The binder covers a largely helical face of an archaeal SCP2 domain-containing protein, where exposed leucines and a methionine lie among lysines and threonines, with a short strand and loop alongside. The binder is a 119-residue nanobody, and both chains are numbered sequentially, without an antibody numbering scheme. All structures and binding effects described here are computed, and none has been measured.

Target sequence: MVKYLSTEWAEQAKKKILTELDKAKDLKNMNASLLNVVQNVPPDNKTVYFYFKFVDGNLEELITGSDESIKQKNAEFTITGDYTTFVKISDGTTSSAMALLKGRVKLAGNKMKALTITKPIDTFNACIKKIETEY

Starting nanobody: QVKLEESGGGLVQAGRSLRLSCAASEHLSNLLLMGWFRQAPGKERESVAVINLYSGSTSYADSVKGRFTISRDNAKKTLYLQMNSLKPEDTAVYYCAALDASSGFKTSWGQGTQVTVSS

Folding the sequences together gives this model.
């Protein structure tokens, strides 16, 4: 098991994506970058960032950490919310769609692009949920 | 901002079925997500079902899985909730919700429709 949002967790996420997902079939040759802003992360209640970028369905970058330089990556989409909500999404207690619709997380980014990437993002999220994660 | 209007609520006996409708003021292709929520007296509003309008993916609360079905009709700009095998604990005001991509991803809510399930 690896700690949620740790460097080890990020490395496991990269590995699963590279070994389990096809760039065209599963990821639809997606070009997208997304920053998850996870607030109030234990024990220090700090903000932890989770950033990823795909170019033509290839994972170009996936990083986690508290460093503000991660925030400066100019992601096309930002999802912001509390740690407890992200844990519930990650462990399957709720869906990201339910959390978004209820207002537990906030999405920012281009509306037309969001419509086109929902399927490959759902596939990405389903893949990383398979990581044996400690919360 | 999209306007939502629920209909189809009412009083029904346990074990029976009811279908809720939610009419949207604009084409569903302009929305990212739609869903049904419910609120019983003295309780917090809870998720019932959500559909991603682009991918077609659905998600349900555990308490309604296998009994409720979310669906949509794009031509009629309408979201549906088919509620089968109703139980008294399904009694609540049911709300339609939509995440409008064009309004900065703000959630719009309907005014609700009452569903009362008698034993």
């Amino acid at each position: 098991m690896v700690k949620y949002l740790s460097t080890e967790w990020a490395e496991q996420a990269k590995k699963k994506i590279l070994t389990e997902l096809d760039k065209a079939k599963d990821l639809k040759n997606m070009n997208a970058s997304l920053l998850n802003v996870v607030q109030n992360v234990p024990p220090d209640n700090k903000t932890v960032y989770f950033y990823f970028k795909f170019v033509d369905g290839n994972l170009e970058e996936l990083i986690t950490g508290s460093d503000e330089s991660i925030k400066q990556k100019n992601a096309e989409f930002t999802i912001t919310g509390d740690y407890t909500t992200f844990v519930k999404i990650s462990d399957g207690t709720t869906s990201s769609a339910m959390a978004l619709l209820k207002g537990r997380v906030k999405l920012a980014g281009n509306k037309m692009k969001a419509l086109t990437i929902t399927k490959p993002i759902d596939t990405f999220n389903a893949c990383i949920k398979k990581i044996e994660t400690e919360y | 901002q999209v306007k939502l209007e629920e209909s189809g609520g009412g009083l029904v006996q346990a074990g029976r079925s009811l279908r809720l409708s939610c009419a949207a003021s604009e084409h569903l292709s302009n929305l990212l997500l739609m869903g049904w929520f419910r609120q019983a007296p003295g309780k917090e509003r809870e998720s019932v079902a959500v559909i991603n309008l682009y991918s077609g993916s659905t998600s349900y609360a555990d308490s309604v899985k296998g009994r409720f079905t979310i669906s949509r009709d794009n031509a009629k700009k309408t979201l549906y909730l088919q509620m089968n095998s109703l139980k008294p604990e399904d009694t609540a005001v049911y709300y339609c919700a939509a995440l409008d991509a064009s309004s900065g991803f703000k959630t719009s809510w309907g005014q609700g429709t009452q569903v009362t399930v008698s034993s």

At the outset, the binder's Leu33, Phe37, Ser47 and Val50 cover the target stretch from Ala97 to Lys102. The binder's Leu32 and Tyr54 meet target Leu115, while Phe105 in its CDR3 lies against the target's strand and loop. Each variant is made from, and compared with, the parent sequence, meaning the best design up to that point.

## Variant 1: Ser55Arg

With Ser55Arg installed, the nanobody is predicted to be an inferior binder. This CDR2 serine only grazes target Thr118 and Lys119. Arginine packs against Lys119, but that brings two positive charges together, and binder Phe105 loses contact with target Ala114. Either could outweigh the added packing.

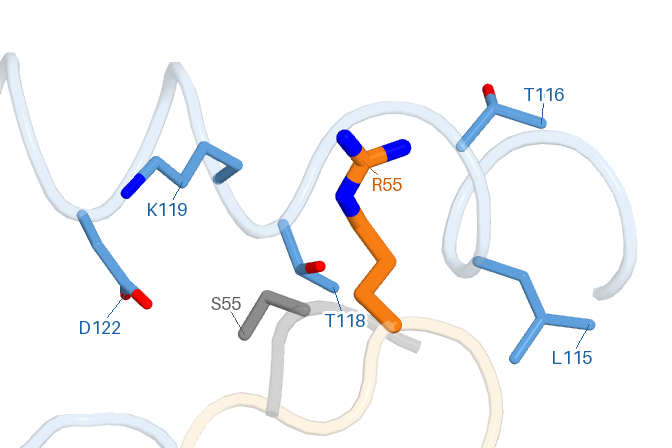
Ser55Arg near target Thr118, Lys119 and Asp122, with the old side chain in gray, the new one in orange and target residues in blue. Each close-up shows one of several predicted models, with close polar atoms joined by dashes; the description keeps to bonds found in a majority of the models.

## Variant 2: Ser55Asp

Ser55Asp seems to diminish predicted affinity sharply. Aspartate gains a hydrogen bond to target Thr118 but forms no salt bridge with Lys119, and binder Phe105 again leaves target Ala114. One hydrogen bond may not repay the cost of stripping water from a carboxylate. Neither charge improves on serine, which stays.

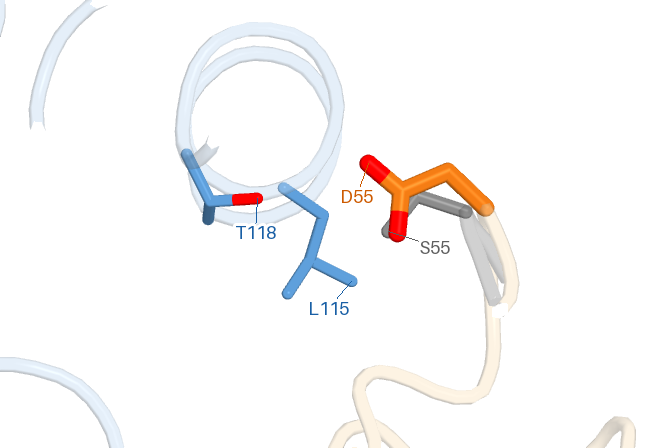
Ser55Asp beside target Leu115 and Thr118, with the parent overlaid on the variant's pose.

## Variant 3: Ser55Phe/Phe105Ile

The Ser55Phe/Phe105Ile mutant is classed as affinity-reducing in the prediction. The new CDR2 ring packs on target Leu115 and Thr116, while binder Tyr54 loses its contact with Thr116. In CDR3, Phe105 spans target Leu107, Ala108, Gly109, Lys111 and Ala114, whereas isoleucine rests only on Lys106. Vacating that broad patch is a plausible cost, though the two mutations cannot be separated.

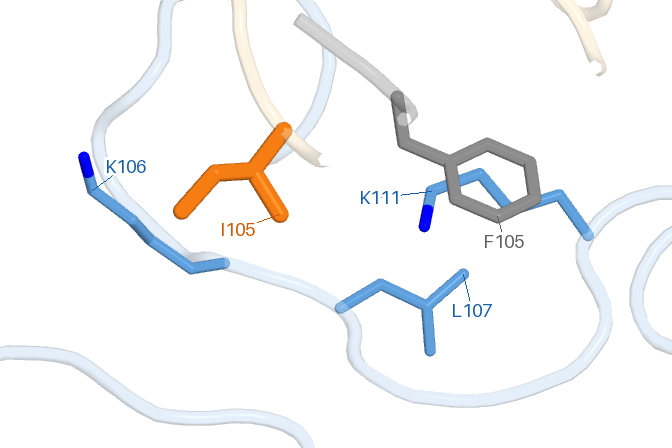
Phe105Ile with target Lys106, Leu107 and Lys111, the parent overlaid on the variant's pose.

## Variant 4: Tyr54Asp

With Tyr54Asp, modelled binding comes out far weaker than for the parent sequence. The CDR2 tyrosine lies against target Leu115 and Thr116. The aspartate variant cannot be placed on the target reliably, so its contacts are unknown. A negative charge next to the nonpolar leucine is one possible problem.

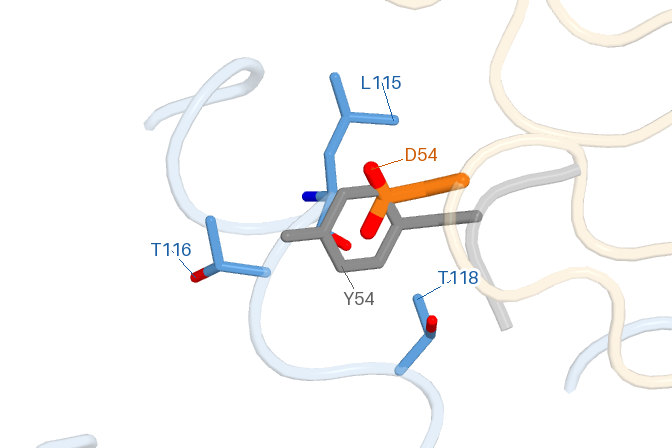
Tyr54Asp with target Leu115, Thr116 and Thr118.

## Variant 5: Ala97Val/Ser102Ile

Carrying Ala97Val/Ser102Ile, the nanobody is expected to prove a much poorer binder. Both CDR3 positions keep their partners, with binder residue 97 on target Leu101 and binder residue 102 on target Lys111. The larger, branched side chains find nothing new, and binder Thr107 stops packing on Leu101. The extra bulk may disturb how the loop sits.

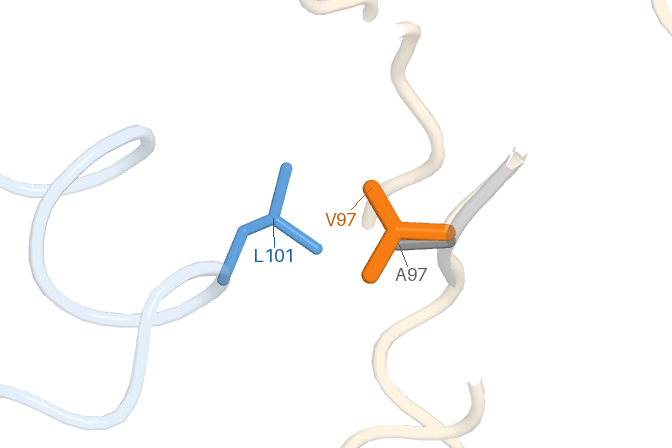
The binder's Ala97Val mutation beside target Leu101.

## Variant 6: Leu33Tyr/Ser59Thr

Leu33Tyr/Ser59Thr appears to enhance predicted affinity. In CDR1, Leu33 packs on target Ala97, Leu100 and Leu101. Tyrosine gives up Leu100 but keeps the other two and hydrogen-bonds to target Asp122, a fitting role for a nonpolar ring with a polar tip. In CDR2, threonine packs on target Met98, which serine only brushes.

Elsewhere, binder Thr107 gains a hydrogen bond to the backbone of target Leu100, and binder Ala97 eases away from target Leu101. Either mutation could account for the gain, and both enter the parent sequence.

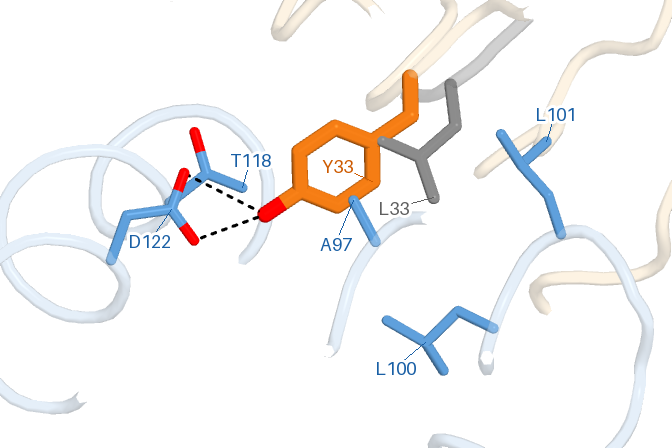
Leu33Tyr among target Ala97, Leu100, Leu101 and Asp122.

## Variant 7: Ser55Arg

In this new background, Ser55Arg is classed as reducing predicted affinity. Binder Ser55 now packs on target Lys119. Arginine keeps that contact and adds a salt bridge to target Asp122, so the contacts alone do not explain the loss. The neighboring lysine's charge, or the cost of ordering a long side chain, could matter both here and in the earlier background.

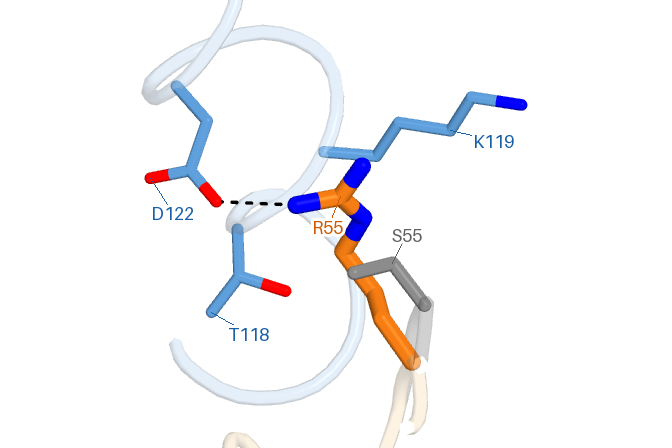
Ser55Arg with target Thr118, Lys119 and Asp122.

## Variant 8: Leu32Tyr/Tyr33Leu

With Leu32Tyr/Tyr33Leu, computed binding is weaker than for the parent sequence. Moving the tyrosine one place along CDR1 does not preserve its role. At position 32 it packs on target Leu100 and Leu115, losing the leucine's contact with Thr118, while Leu33 regains target Leu100 but cannot hydrogen-bond to Asp122.

Binder Ala97 returns to target Leu101, but binder Phe105 loses target Ala108, Gly109 and Ala114. The cost may therefore be spread over both loops.

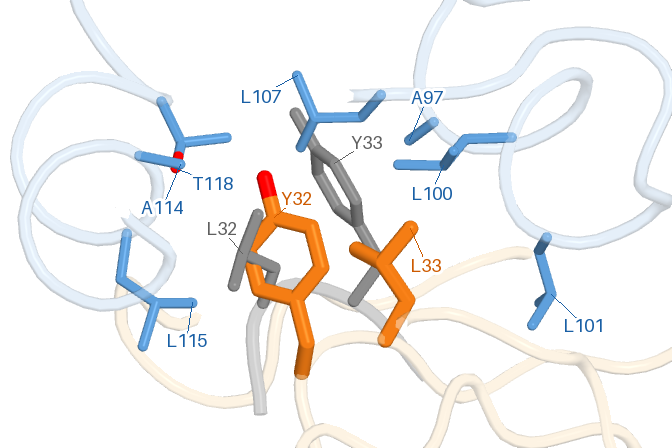
Leu32Tyr/Tyr33Leu with target Ala97, Leu100, Leu101, Leu115 and Thr118.

## Variant 9: Tyr54Asn

With Tyr54Asn in place, the nanobody is predicted to be a superior binder. Tyrosine packs on target Leu115 and Thr116, whereas asparagine makes only glancing contact with Leu115, Thr118 and Lys119, so the contacts offer no clear reason for the gain.

The ring is evidently dispensable. Since asparagine and aspartate are nearly the same size, the earlier result with Tyr54Asp probably reflects charge more than lost packing. Asn54 is carried forward.

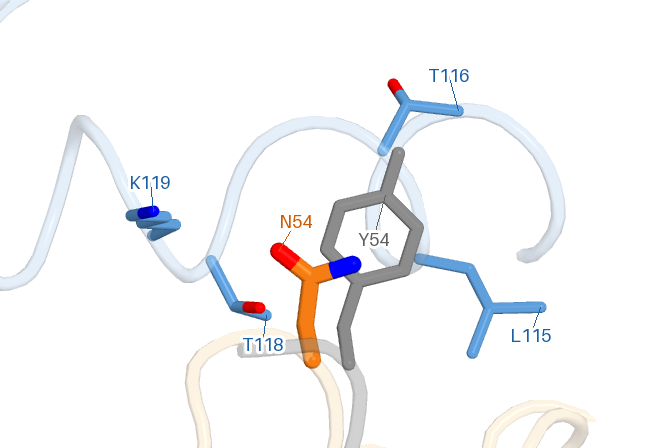
Tyr54Asn beside target Leu115, Thr116, Thr118 and Lys119.

## Variant 10: Ser29Arg/Leu32Gly

Ser29Arg/Leu32Gly seems to cut predicted affinity severely. In the parent's CDR1, Ser29 just reaches target Leu115, while Leu32 packs on Leu115 and Thr118. The variant yields no trustworthy complex. Glycine removes a hydrophobic side chain and may loosen the loop, but the arginine could also contribute.

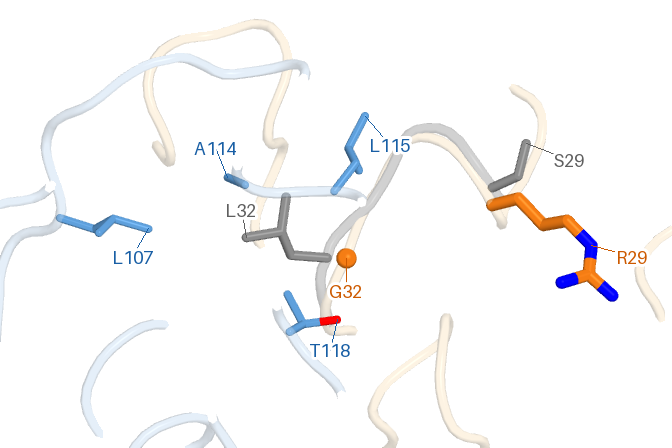
Ser29Arg/Leu32Gly overlaid on the parent's pose, with target Leu107, Ala114, Leu115 and Thr118.

## Variant 11: Leu32Thr/Tyr33Phe

The prediction classes Leu32Thr/Tyr33Phe as strongly affinity-reducing. Threonine retains the leucine's contacts with target Leu115 and Thr118, though it offers less nonpolar surface. Phenylalanine covers target Ala97, Leu100 and Leu101, but lacks the hydroxyl and loses all contact with Asp122.

Binder Asn54 gains a hydrogen bond to target Thr118, and binder Phe105 withdraws from target Ala108 and Gly109. The result is consistent with a role for the tyrosine hydroxyl, without isolating it.

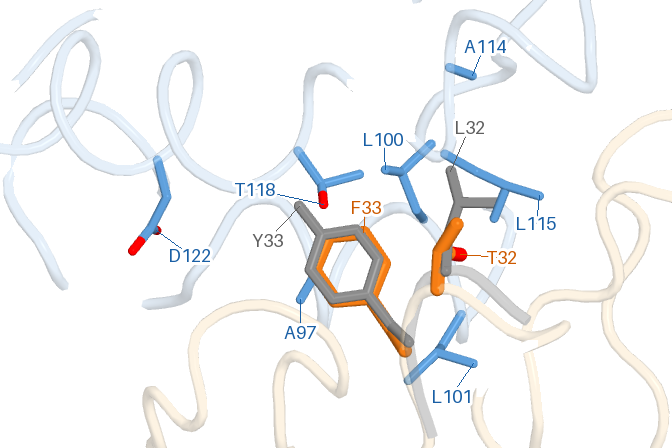
Leu32Thr/Tyr33Phe with target Ala97, Leu100, Leu101, Leu115, Thr118 and Asp122.

## Variant 12: Thr107Glu

With Thr107Glu, modelled binding falls far below that of the parent sequence. This CDR3 threonine packs on target Leu101 and hydrogen-bonds to the backbone of Leu100 and Leu101. Glutamate keeps the packing and forms a salt bridge with target Lys106, but the backbone bonds disappear, as does the contact of binder Ala101 with target Lys111.

Threonine's hydroxyl can donate a hydrogen bond to a backbone carbonyl, which a carboxylate cannot. The salt bridge appears to be a poor exchange for that anchoring.

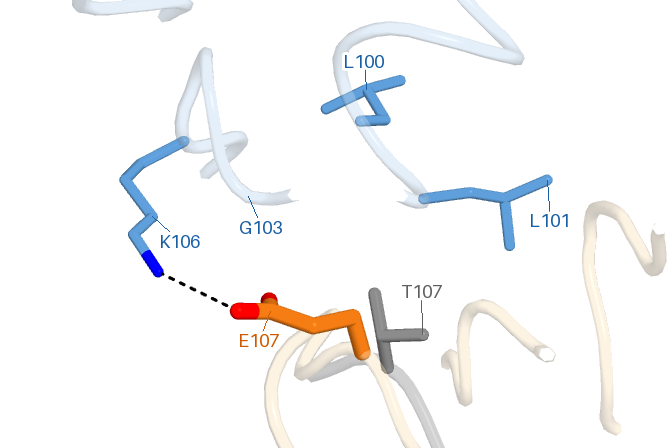
Thr107Glu with target Leu100, Leu101, Gly103 and Lys106.

## Variant 13: Leu32Phe/Tyr33Leu

With Leu32Phe/Tyr33Leu installed, the nanobody is expected to bind far less well. Phe32 keeps target Leu115 but loses Thr118, and Leu33 trades target Asp122 for Leu100. Binder Asn52 also loses its hydrogen bond to Asp122, and binder Thr107 its bond to the Leu100 backbone.

A new salt bridge joins binder Glu44 to target Arg104, while binder Asn54 and Ala97 pack on target Leu115 and Leu101, respectively. These gains apparently fail to offset the weakened hydrogen-bond network.

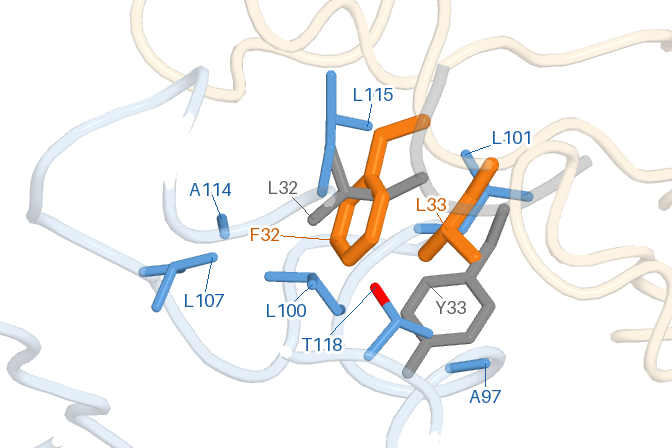
Leu32Phe/Tyr33Leu with target Ala97, Leu100, Leu101, Leu115 and Thr118.

## Variant 14: Leu31Phe/Thr59Ile

Leu31Phe/Thr59Ile seems to raise predicted affinity. CDR1 position 31 only skims target Leu115 with either side chain, and CDR2 position 59 packs on target Met98 both before and after. Isoleucine is a more hydrophobic partner for methionine than threonine is, which may help, but the unchanged contacts cannot show which mutation is responsible. Both join the parent sequence.

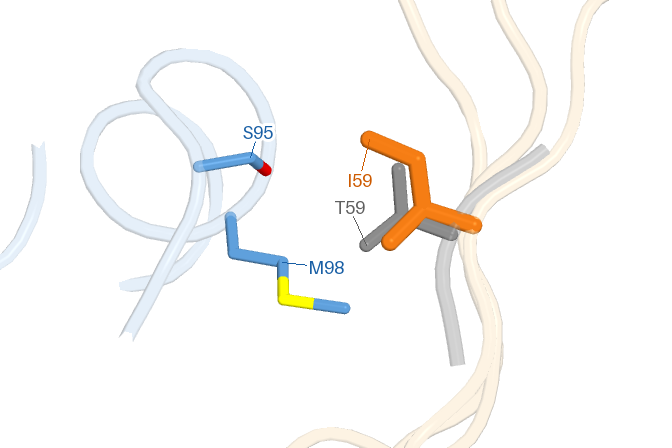
Thr59Ile beside target Ser95 and Met98.

## Variant 15: Ile59Ser/Phe105Trp

Ile59Ser/Phe105Trp falls in the strongly affinity-reducing class of predictions. Serine relinquishes most of the contact with target Met98. Tryptophan keeps target Leu107, Lys111 and Ala114 and hydrogen-bonds to the Gly109 backbone, but no longer packs on Ala108 or Gly109.

Binder Tyr33 leaves target Asp122 and picks up Leu100. Binder Ala101 loses target Leu115, although binder Asn54 gains a bond to that residue's backbone. The larger ring may shift the whole binder, or the loss at Met98 may dominate.

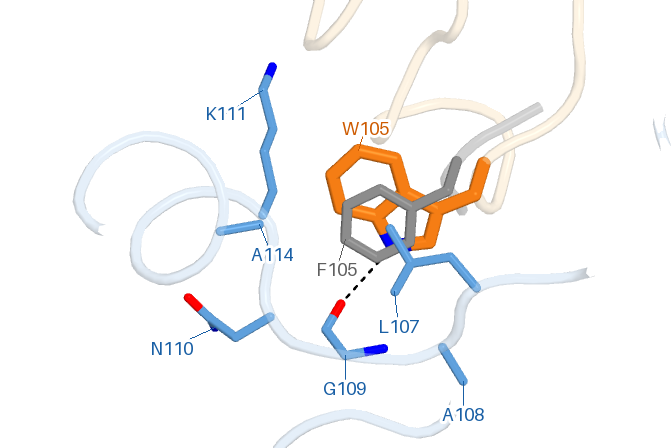
Phe105Trp with target Leu107, Ala108, Gly109, Lys111 and Ala114.

## Variant 16: Tyr33Ile

With Tyr33Ile, computed binding comes out much weaker than for the parent sequence. Tyrosine reaches from target Ala97 and Leu101 across to Thr118 and Asp122, hydrogen-bonding to the aspartate. Isoleucine covers only Ala97, Leu100 and Leu101. Binder Asn52 loses its hydrogen bond to target Thr118, while binder Asn54 gains one to the target's Leu115 backbone.

This single mutation isolates position 33, and suggests that hydrophobic packing alone cannot replace the tyrosine's reach and polar tip.

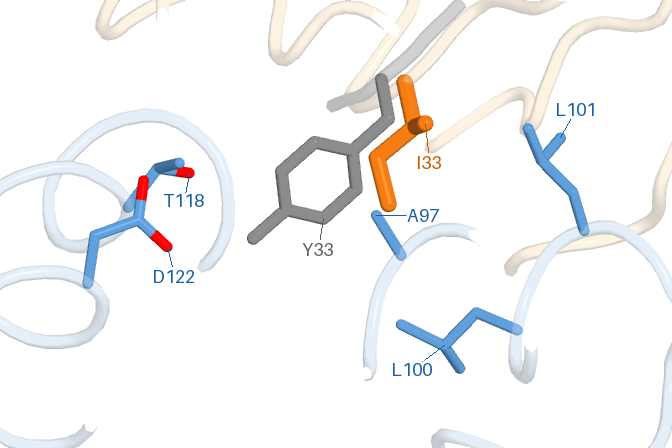
Tyr33Ile with target Ala97, Leu100, Leu101, Thr118 and Asp122.

## Variant 17: Ala97Phe

With Ala97Phe installed, the nanobody is predicted to be a far inferior binder. This alanine, at the base of CDR3, makes only marginal contact with target Leu101, and the phenylalanine variant has no dependable bound structure. Together with the valine-containing variant, this suggests there is little room here, either against the target or within the nanobody itself.

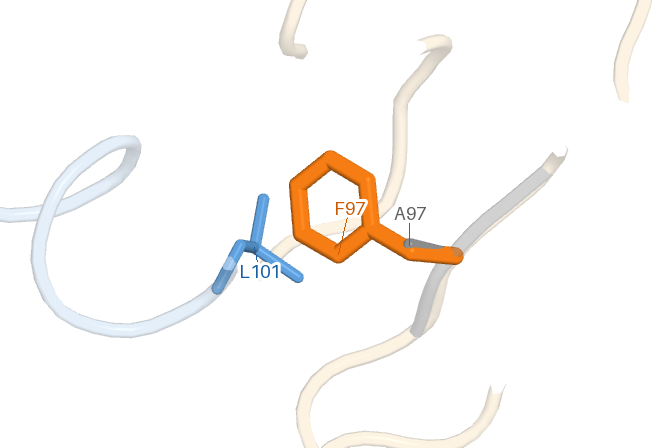
The binder's Ala97Phe mutation overlaid on the parent's pose, beside target Leu101.

## The resulting design

The best design is variant 14, which differs from the start by Leu31Phe/Leu33Tyr/Tyr54Asn/Ser59Ile. It is predicted to bind far better than the starting nanobody, and its interface is modelled with confidence.

Final sequence: QVKLEESGGGLVQAGRSLRLSCAASEHLSNFLYMGWFRQAPGKERESVAVINLNSGSTIYADSVKGRFTISRDNAKKTLYLQMNSLKPEDTAVYYCAALDASSGFKTSWGQGTQVTVSS

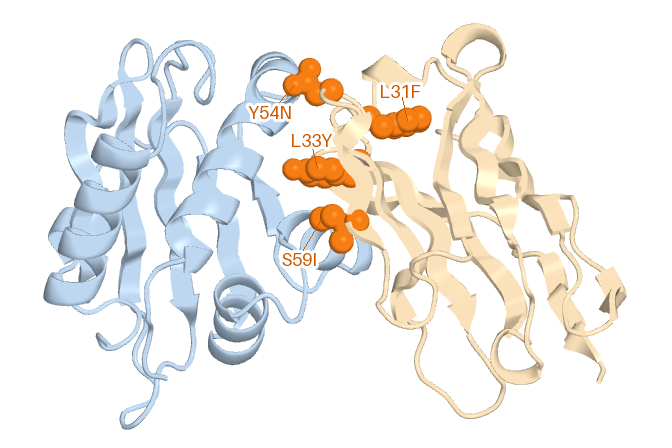
The whole final complex, with the target in pale blue, the binder in pale orange and side chains that differ from the start as orange spheres.

## What this target wants

The predictions favor a binder that covers the target's hydrophobic patch and forms hydrogen bonds along its edges with neutral side chains. Binder Tyr33 does both, linking target Ala97 and Leu101 to Thr118 and Asp122. Binder Thr107 supplies a short hydroxyl-bearing side chain for the backbone of target Leu100 and Leu101. In CDR2, small uncharged residues are favored: Asn52 bonds to target Thr118 and Asp122, Asn54 bonds to the target's Lys119 backbone, and Ser55 rests against that lysine.

For nonpolar packing, the predictions favor binder Leu32 against target Ala114, Leu115 and Thr118, binder Phe105 across the target's strand and loop, and binder Ile59 on target Met98. These preferences are less certain, because those positions change only in combination, as does Phe31. Binder Phe37, Arg45, Ser47 and Val50 complete the contact with target Met98, Leu101 and Lys102, and remain untested.

The predictions argue against losing Tyr33, adding bulk at binder position 97, or introducing charge at binder positions 54, 55 and 107. Despite the target's many lysines, every variant that introduces a charged side chain is predicted to bind more weakly, even when it gains a salt bridge.